# Shaping an antibody against the YdaS antitoxin

How does an antibody grip a surface where acidic and basic side chains sit next to exposed backbone? Water already satisfies such groups, so a binder that covers them has to offer suitable partners in return. That is the problem posed by this patch of helices and loops on YdaS, the antitoxin of the YdaST toxin-antitoxin system from Paracoccaceae.

Here is the target: MLKQSILHRMNQKELISIWGSAAALARALNKPEATVNHWFQRGSIPAKHDAAIIEAARRAGHVVTPEDLFKLRQEMARRMERAA

And here is the starting antibody Fv: VH: QVQLPESGPRLVKPSETLSLTCSVSGESITNRNLYWTWIRQHPGKGLEWIGNIYHTGITDYSPSLKTRLTISIDTSKNQFYLRLNSATAADTAVYYCARLLMIRVSPRHTHLAMDVWGQGTTVTVSS VL: DIVMTQSPLSLPVTPGEPASISCRSSQSLGNEYNPTRLDWYLQKPGQSPQLLIYLASKRASGVPDRFSGSGSGTYFTLKISRVEAEDVGVYYCMQSYLGPRTFGQGTKVEIK

Computed backbone of the complex, before any changes:
Amino acid sequence: MLKQSILHRMNQKELISIWGSAAALARALNKPEATVNHWFQRGSIPAKHDAAIIEAARRAGHVVTPEDLFKLRQEMARRMERAA
Amino acid sequence: QVQLPESGPRLVKPSETLSLTCSVSGESITNRNLYWTWIRQHPGKGLEWIGNIYHTGITDYSPSLKTRLTISIDTSKNQFYLRLNSATAADTAVYYCARLLMIRVSPRHTHLAMDVWGQGTTVTVSS
Amino acid sequence: DIVMTQSPLSLPVTPGEPASISCRSSQSLGNEYNPTRLDWYLQKPGQSPQLLIYLASKRASGVPDRFSGSGSGTYFTLKISRVEAEDVGVYYCMQSYLGPRTFGQGTKVEIK
């Protein structure tokens, strides 16, 4: 990972913006929209989906790394703790 | 020199399956920076994207065709294929295969562009 | 689906003069985190389409610099600074911002 990835933390808005909406992301992953909405409502994306997310991002013209997804999970966890 | 000749039957009867082959030469179909694409052009009309396939078998299909559509790949033959079930007259078109090249534009962004196209093959769906 | 609308549909030109083709999308083709995913293709008579411009403004390899693209959001323009006889054919814009990929209906450029 280079300097830019260390300074930039991926968040939920940035990930979703790759496809424009959670519904579009669900279509890109071939998953029910409700499943993807649940991930963002609970603030947790199961790690088993990482490869599919990285490939869907690649098809959409975006470089998403495993580290980006790790940082995303950290950010989502922080937001859920603050809301609780 | 990369070439993408399309081949298959030029006449298909209604309700039968439209099947085409794209034979890739001058380039390995397993190149990690390439996706493989089918596009069609209806008589007197514009272009319609059908779908993409990656060498690992991952596909992305046009929603309007998805229920009838299968795109597949045979890496040992350096070929990929189009099958469109239950053909109708609306499927009459010139069919192209194309290479989608991944172009890096920044550390975070790439772009997929159809930079090489086959010569096209006309398929007519008629009784 | 994103609808792409081209204007004009027919463009008679005089060699040596400039030409301009517009393309309008039914929604924005980019956002804060996603570049403008608009490409231009040319289909010369009897030929397959060829890539001219990608990401609204970038020329593909081997494309002469008389071709230029511009625009953002929902409005895009392809310009030919000095039309040559070899530039005749049908020009298509295409978006790849949101699946499925969709093309404009084409602009036929022909010599007057």

Every structure and outcome here is computed, and none is measured. Heavy-chain and light-chain residues carry the prefixes H: and L:, while target residues carry none. Numbering runs sequentially along each chain.

1. We begin with H:P107L/L:Y97N/L:L98S. H:P107, in CDR-H3, grazes V63, while in CDR-L3, L:Y97 brushes G20 and L:L98 brushes W19 and A24. The combination is predicted to be neutral, so we keep the starting design. The new leucine still grazes V63, and neither new light-chain residue finds a steady partner. Hydrogen bonds from L:N31 and L:N34 to the target backbone also disappear, at little apparent net cost.

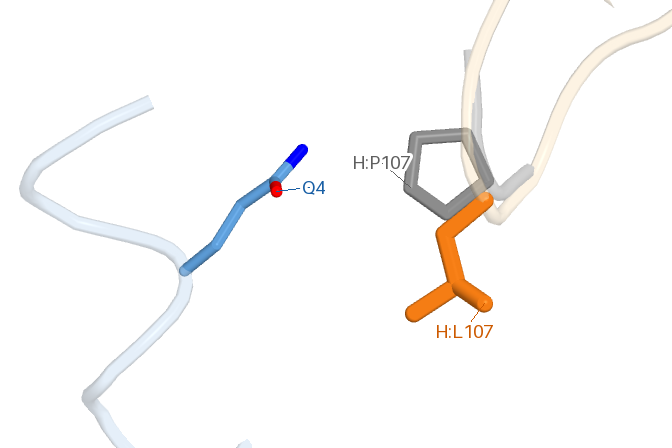
H:P107L is shown near Q4, with the old side chain in gray, the new one in orange and the target in blue. Dashes in these pictures mark polar contacts in a single prediction; the text counts only contacts that most of the models share.

2. Next comes L:Y33N, replacing a CDR-L1 tyrosine that rests against E14 and S17. This candidate scores far below the starting design. It yields no reliable pose, but a plausible reading is that a small amide cannot cover the helix as the broad ring does.

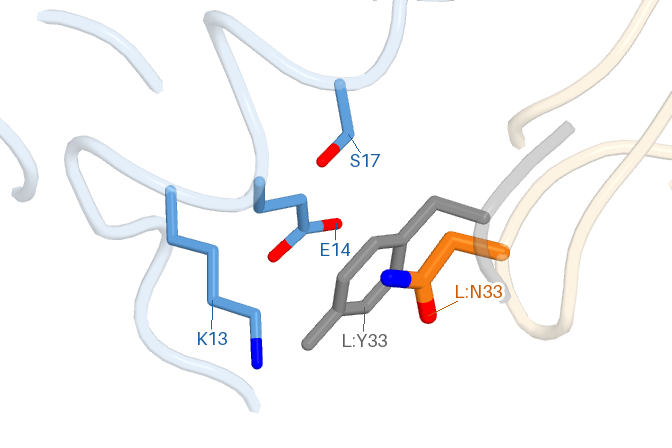
L:Y33N is overlaid on the earlier pose beside K13, E14 and S17.

3. One position along, L:N34G removes an asparagine that hydrogen-bonds to the I18 backbone and to H62, against which it also lies. The substitution is predicted to destabilize the complex severely, and the binding geometry becomes uncertain. Glycine offers H62 no side chain and may also loosen the loop.

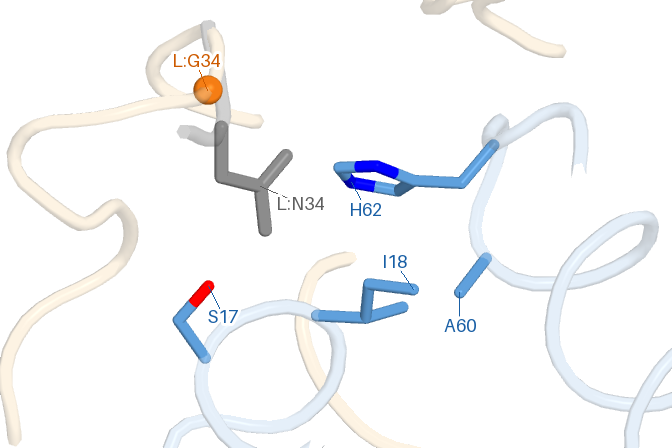
L:N34G is shown with S17, I18, A60 and H62.

4. In CDR-H1, H:Y35R replaces a tyrosine that hydrogen-bonds to E55 and R58 and leans on R59. It underperforms badly in silico, with no dependable placement on the target. The likely cost is the loss of a rigid ring with a polar tip, perhaps compounded by positive charge near two arginines.

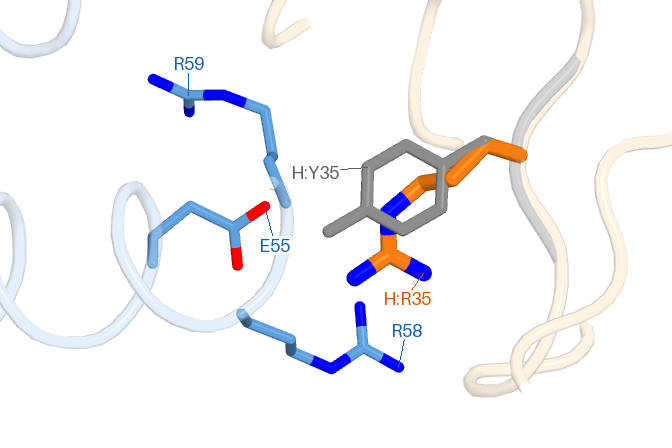
H:Y35R is overlaid on the earlier pose beside E55, R58 and R59.

5. Now consider H:L112F/L:L98R. The CDR-H3 leucine sits against R59, and the CDR-L3 leucine only skims W19 and A24. The pair is predicted to stabilize the complex greatly and becomes the best design so far. L:R98 lies against W19 and hydrogen-bonds to the backbone of S17, I18 and W19, whereas H:F112 makes only glancing contacts. Elsewhere, contacts form with L2 and K3, and some with S17 and R58 fade. Arginine suits the free carbonyls at a helix end, which may explain the gain, although the two substitutions are not tested separately.

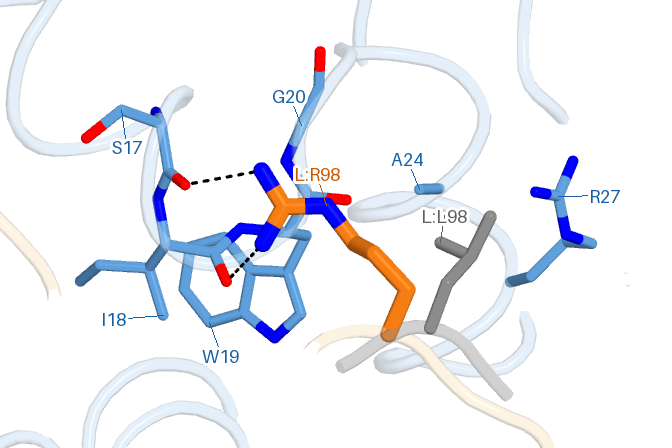
L:L98R is shown with S17, I18, W19 and G20.

6. On that background we try H:H109D/L:R37Y/L:R98K. H:H109 touches L2, Q4 and H62 and hydrogen-bonds to Q4, L:R37 bonds to the G61 backbone, and L:R98 holds the helix end. The set is predicted to be strongly deleterious, and no trustworthy pose emerges. Removing two arginines that bond to backbone is a likely cause, but the aspartate may contribute too.

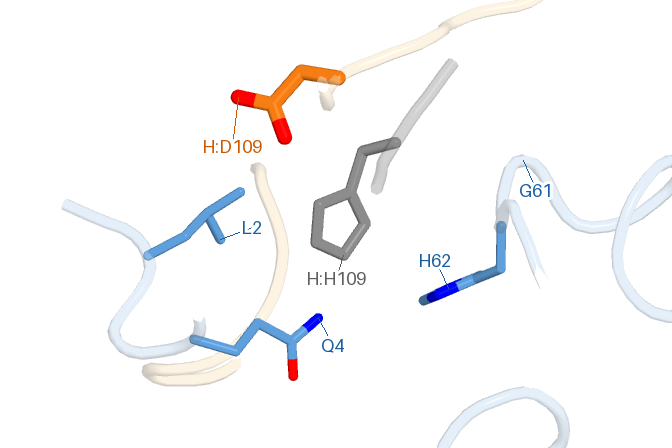
H:H109D is overlaid on the earlier pose beside L2, Q4, G61 and H62.

7. L:N34F/L:P35Y changes the asparagine bonded to H62 and a neighboring proline that touches L2. This candidate scores below the best design so far. The phenylalanine contacts S17, I18 and H62, the tyrosine still meets L2, and L:E32 lets go of K3. Added bulk seems a poor trade for the lost hydrogen bonds.

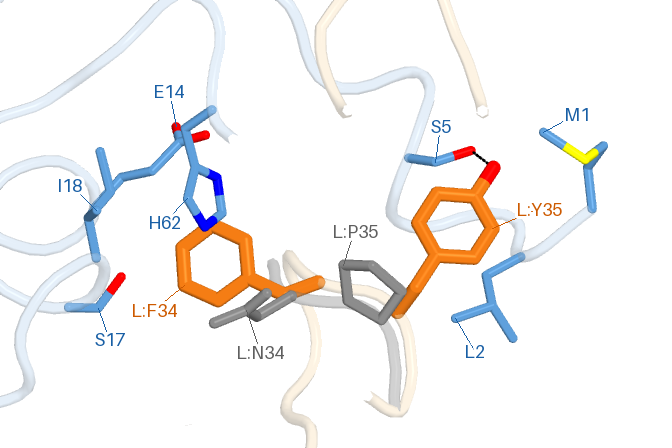
L:N34F/L:P35Y is shown with L2, S17, I18 and H62.

8. With H:P107F/L:Y33H, we alter the proline grazing V63 and the tyrosine that now rests on Q4 and E14, with a backbone hydrogen bond to Q4. The pair is predicted to destabilize the complex sharply. New contacts cannot be assigned with confidence. The result echoes L:Y33N and suggests that the tyrosine matters, though the added phenylalanine could also be responsible.

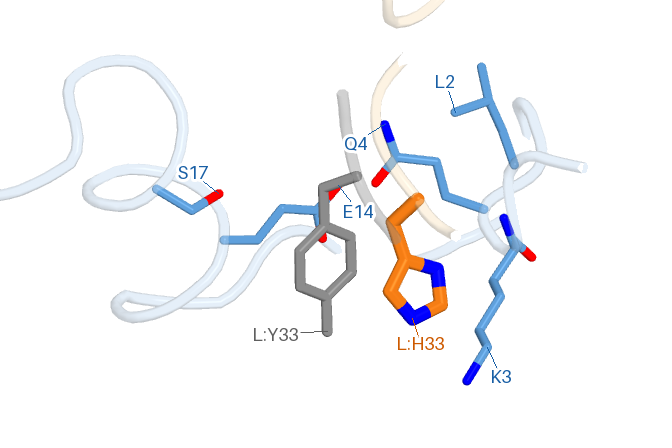
L:Y33H is overlaid on the earlier pose beside Q4, E14 and S17.

9. H:F112N/L:R98L exchanges the phenylalanine that skims R58, R59 and G61 and the arginine at the helix end. In silico, it underperforms. H:N112 gains a hydrogen bond to the R59 backbone and CDR-L1 recovers contacts with S17, but L:L98 merely brushes W19. Those gains apparently fail to replace what the arginine and the ring supply.

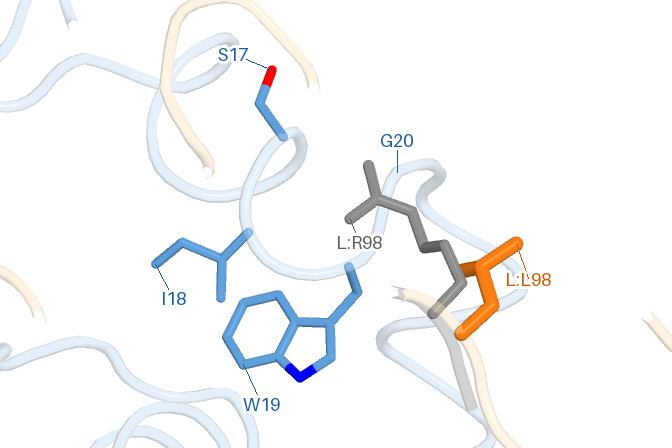
L:R98L is shown with S17, I18, W19 and G20.

10. In CDR-H2, H:D60S replaces an aspartate in only marginal contact with R59. The candidate scores far below the best design so far and has no well-defined pose. So faint a contact does not explain this, although attraction to the target's arginines or support for the loop might.

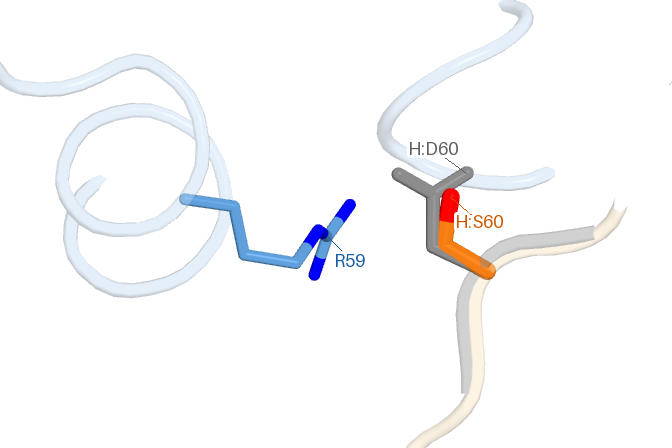
H:D60S is overlaid on the earlier pose beside R59.

11. H:Y35Q/H:S106M changes the tyrosine that meets E55, R58 and R59, along with a CDR-H3 serine lacking a steady partner. It is predicted to be highly deleterious, leaving the binding mode unresolved. Glutamine is uncharged, which hints that losing the ring is costly in itself, but the methionine clouds the comparison.

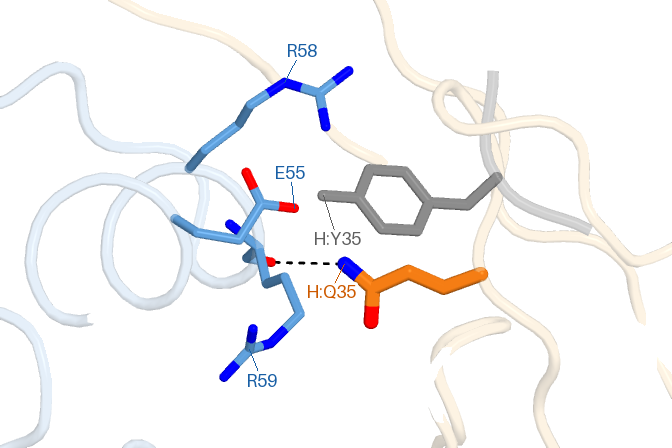
H:Y35Q is shown with E55, R58 and R59.

12. H:M102E replaces a CDR-H3 methionine that now only grazes R58. The substitution is predicted to be beneficial, and we carry it forward. Glutamate forms a salt bridge with R58, while H:S106 and H:R108 reach Q4. H:R108 also trades a hydrogen bond to the V63 backbone for one to that of S5. Giving R58 an oppositely charged partner is the simplest explanation.

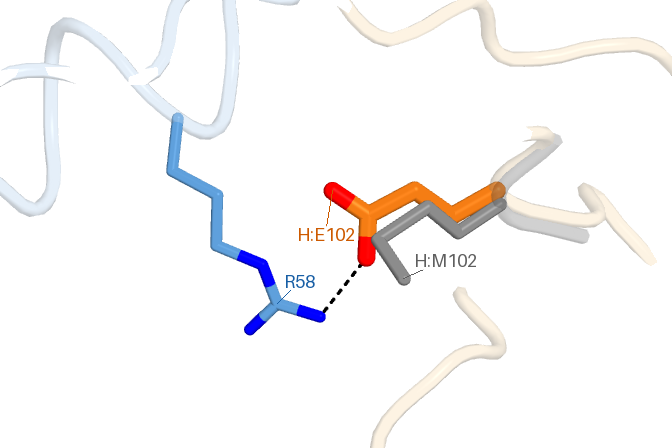
H:M102E is shown with R58.

13. Then comes H:V105I/H:F112L/L:R98K. The valine has no lasting contact, the phenylalanine now lies against R59, and the arginine bonds to the backbone from S17 to W19. This candidate scores below the best design so far. Neither isoleucine nor lysine engages the target steadily, and leucine just skims R59. Positive charge alone seems insufficient at the helix end, probably because lysine lacks arginine's broad array of hydrogen-bond donors, though reduced packing may also count.

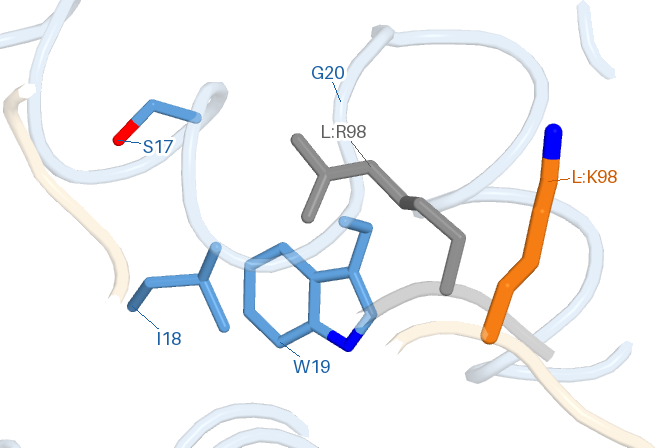
L:R98K is shown with S17, I18, W19 and G20.

14. H:E102Y puts tyrosine in place of the glutamate paired with R58. It underperforms by a wide margin in silico and cannot be placed reliably. The charge is gone, but since methionine is tolerated here, the ring may also fit poorly.

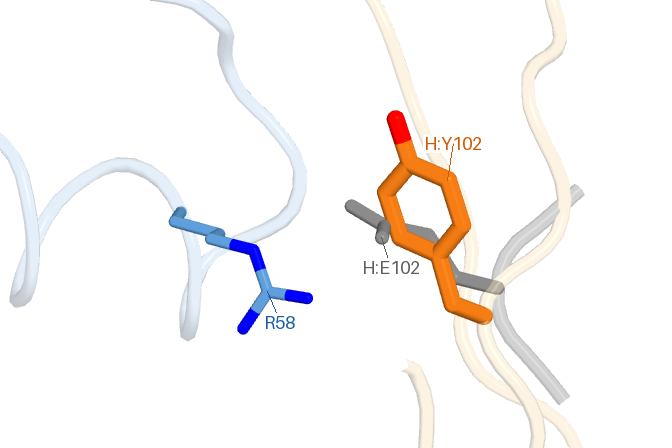
H:E102Y is overlaid on the earlier pose beside R58.

15. H:Y35K/H:R108T replaces the tyrosine meeting E55 and R59 and a CDR-H3 arginine. That arginine forms a salt bridge with D68 and bonds to the backbone of S5, I6, H8 and V63. The pair is predicted to destabilize the complex. Lysine touches R59 and bonds to its backbone but loses E55, while threonine keeps only the main-chain bond to V63. Either loss could account for the decline.

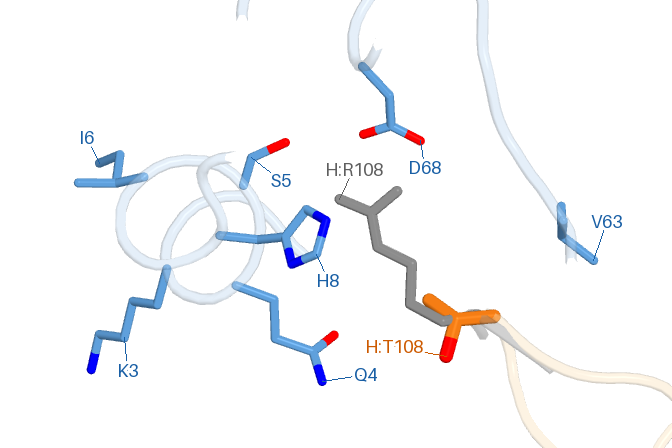
H:R108T is shown with S5, I6, H8, V63 and D68.

16. H:H109N/H:A113I/L:N34T changes a histidine lying against L2 and H62, a CDR-H3 alanine without steady contact, and the asparagine bonded to H62. It outperforms the best design so far in silico and is kept. Both H:N109 and L:T34 hydrogen-bond to H62, while H:I113 stays off the target. Two compact polar partners may suit that histidine, though an indirect effect of the isoleucine remains possible.

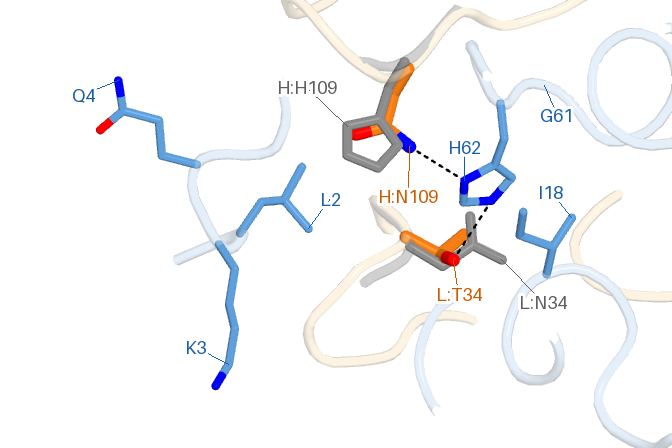
H:H109N/L:N34T is shown with L2, I18, G61 and H62.

The best design overall is candidate 16, which scores far above the start and carries H:M102E/H:H109N/H:L112F/H:A113I/L:N34T/L:L98R.

Its sequence is: VH: QVQLPESGPRLVKPSETLSLTCSVSGESITNRNLYWTWIRQHPGKGLEWIGNIYHTGITDYSPSLKTRLTISIDTSKNQFYLRLNSATAADTAVYYCARLLEIRVSPRNTHFIMDVWGQGTTVTVSS VL: DIVMTQSPLSLPVTPGEPASISCRSSQSLGNEYTPTRLDWYLQKPGQSPQLLIYLASKRASGVPDRFSGSGSGTYFTLKISRVEAEDVGVYYCMQSYRGPRTFGQGTKVEIK

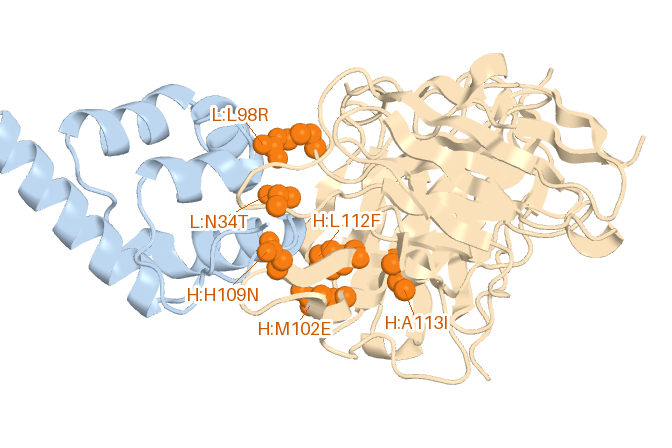
The final complex has the target in pale blue, the binder in pale orange and the side chains that differ from the start as orange spheres.

So what does this target want? Around E55, R58 and R59, the predictions favor acids and aromatic rings: glutamate at H:102, aspartate at H:60 and tyrosine at H:35. Phenylalanine at H:112 is favored together with arginine at L:98, which bonds to the helix end from S17 to W19. Around H62, the predictions favor small polar side chains at H:109 and L:34.

They also favor keeping L:Y33 against E14 and S17, L:R37 on the backbone of A60 and G61, and H:R108 paired with D68. The changes they discourage are replacing H:Y35 or L:Y33, putting glycine or a bulky ring at L:34, placing tyrosine at H:102, and treating lysine as a stand-in for L:R98. And as H:D60 suggests, a faint contact does not make a residue expendable.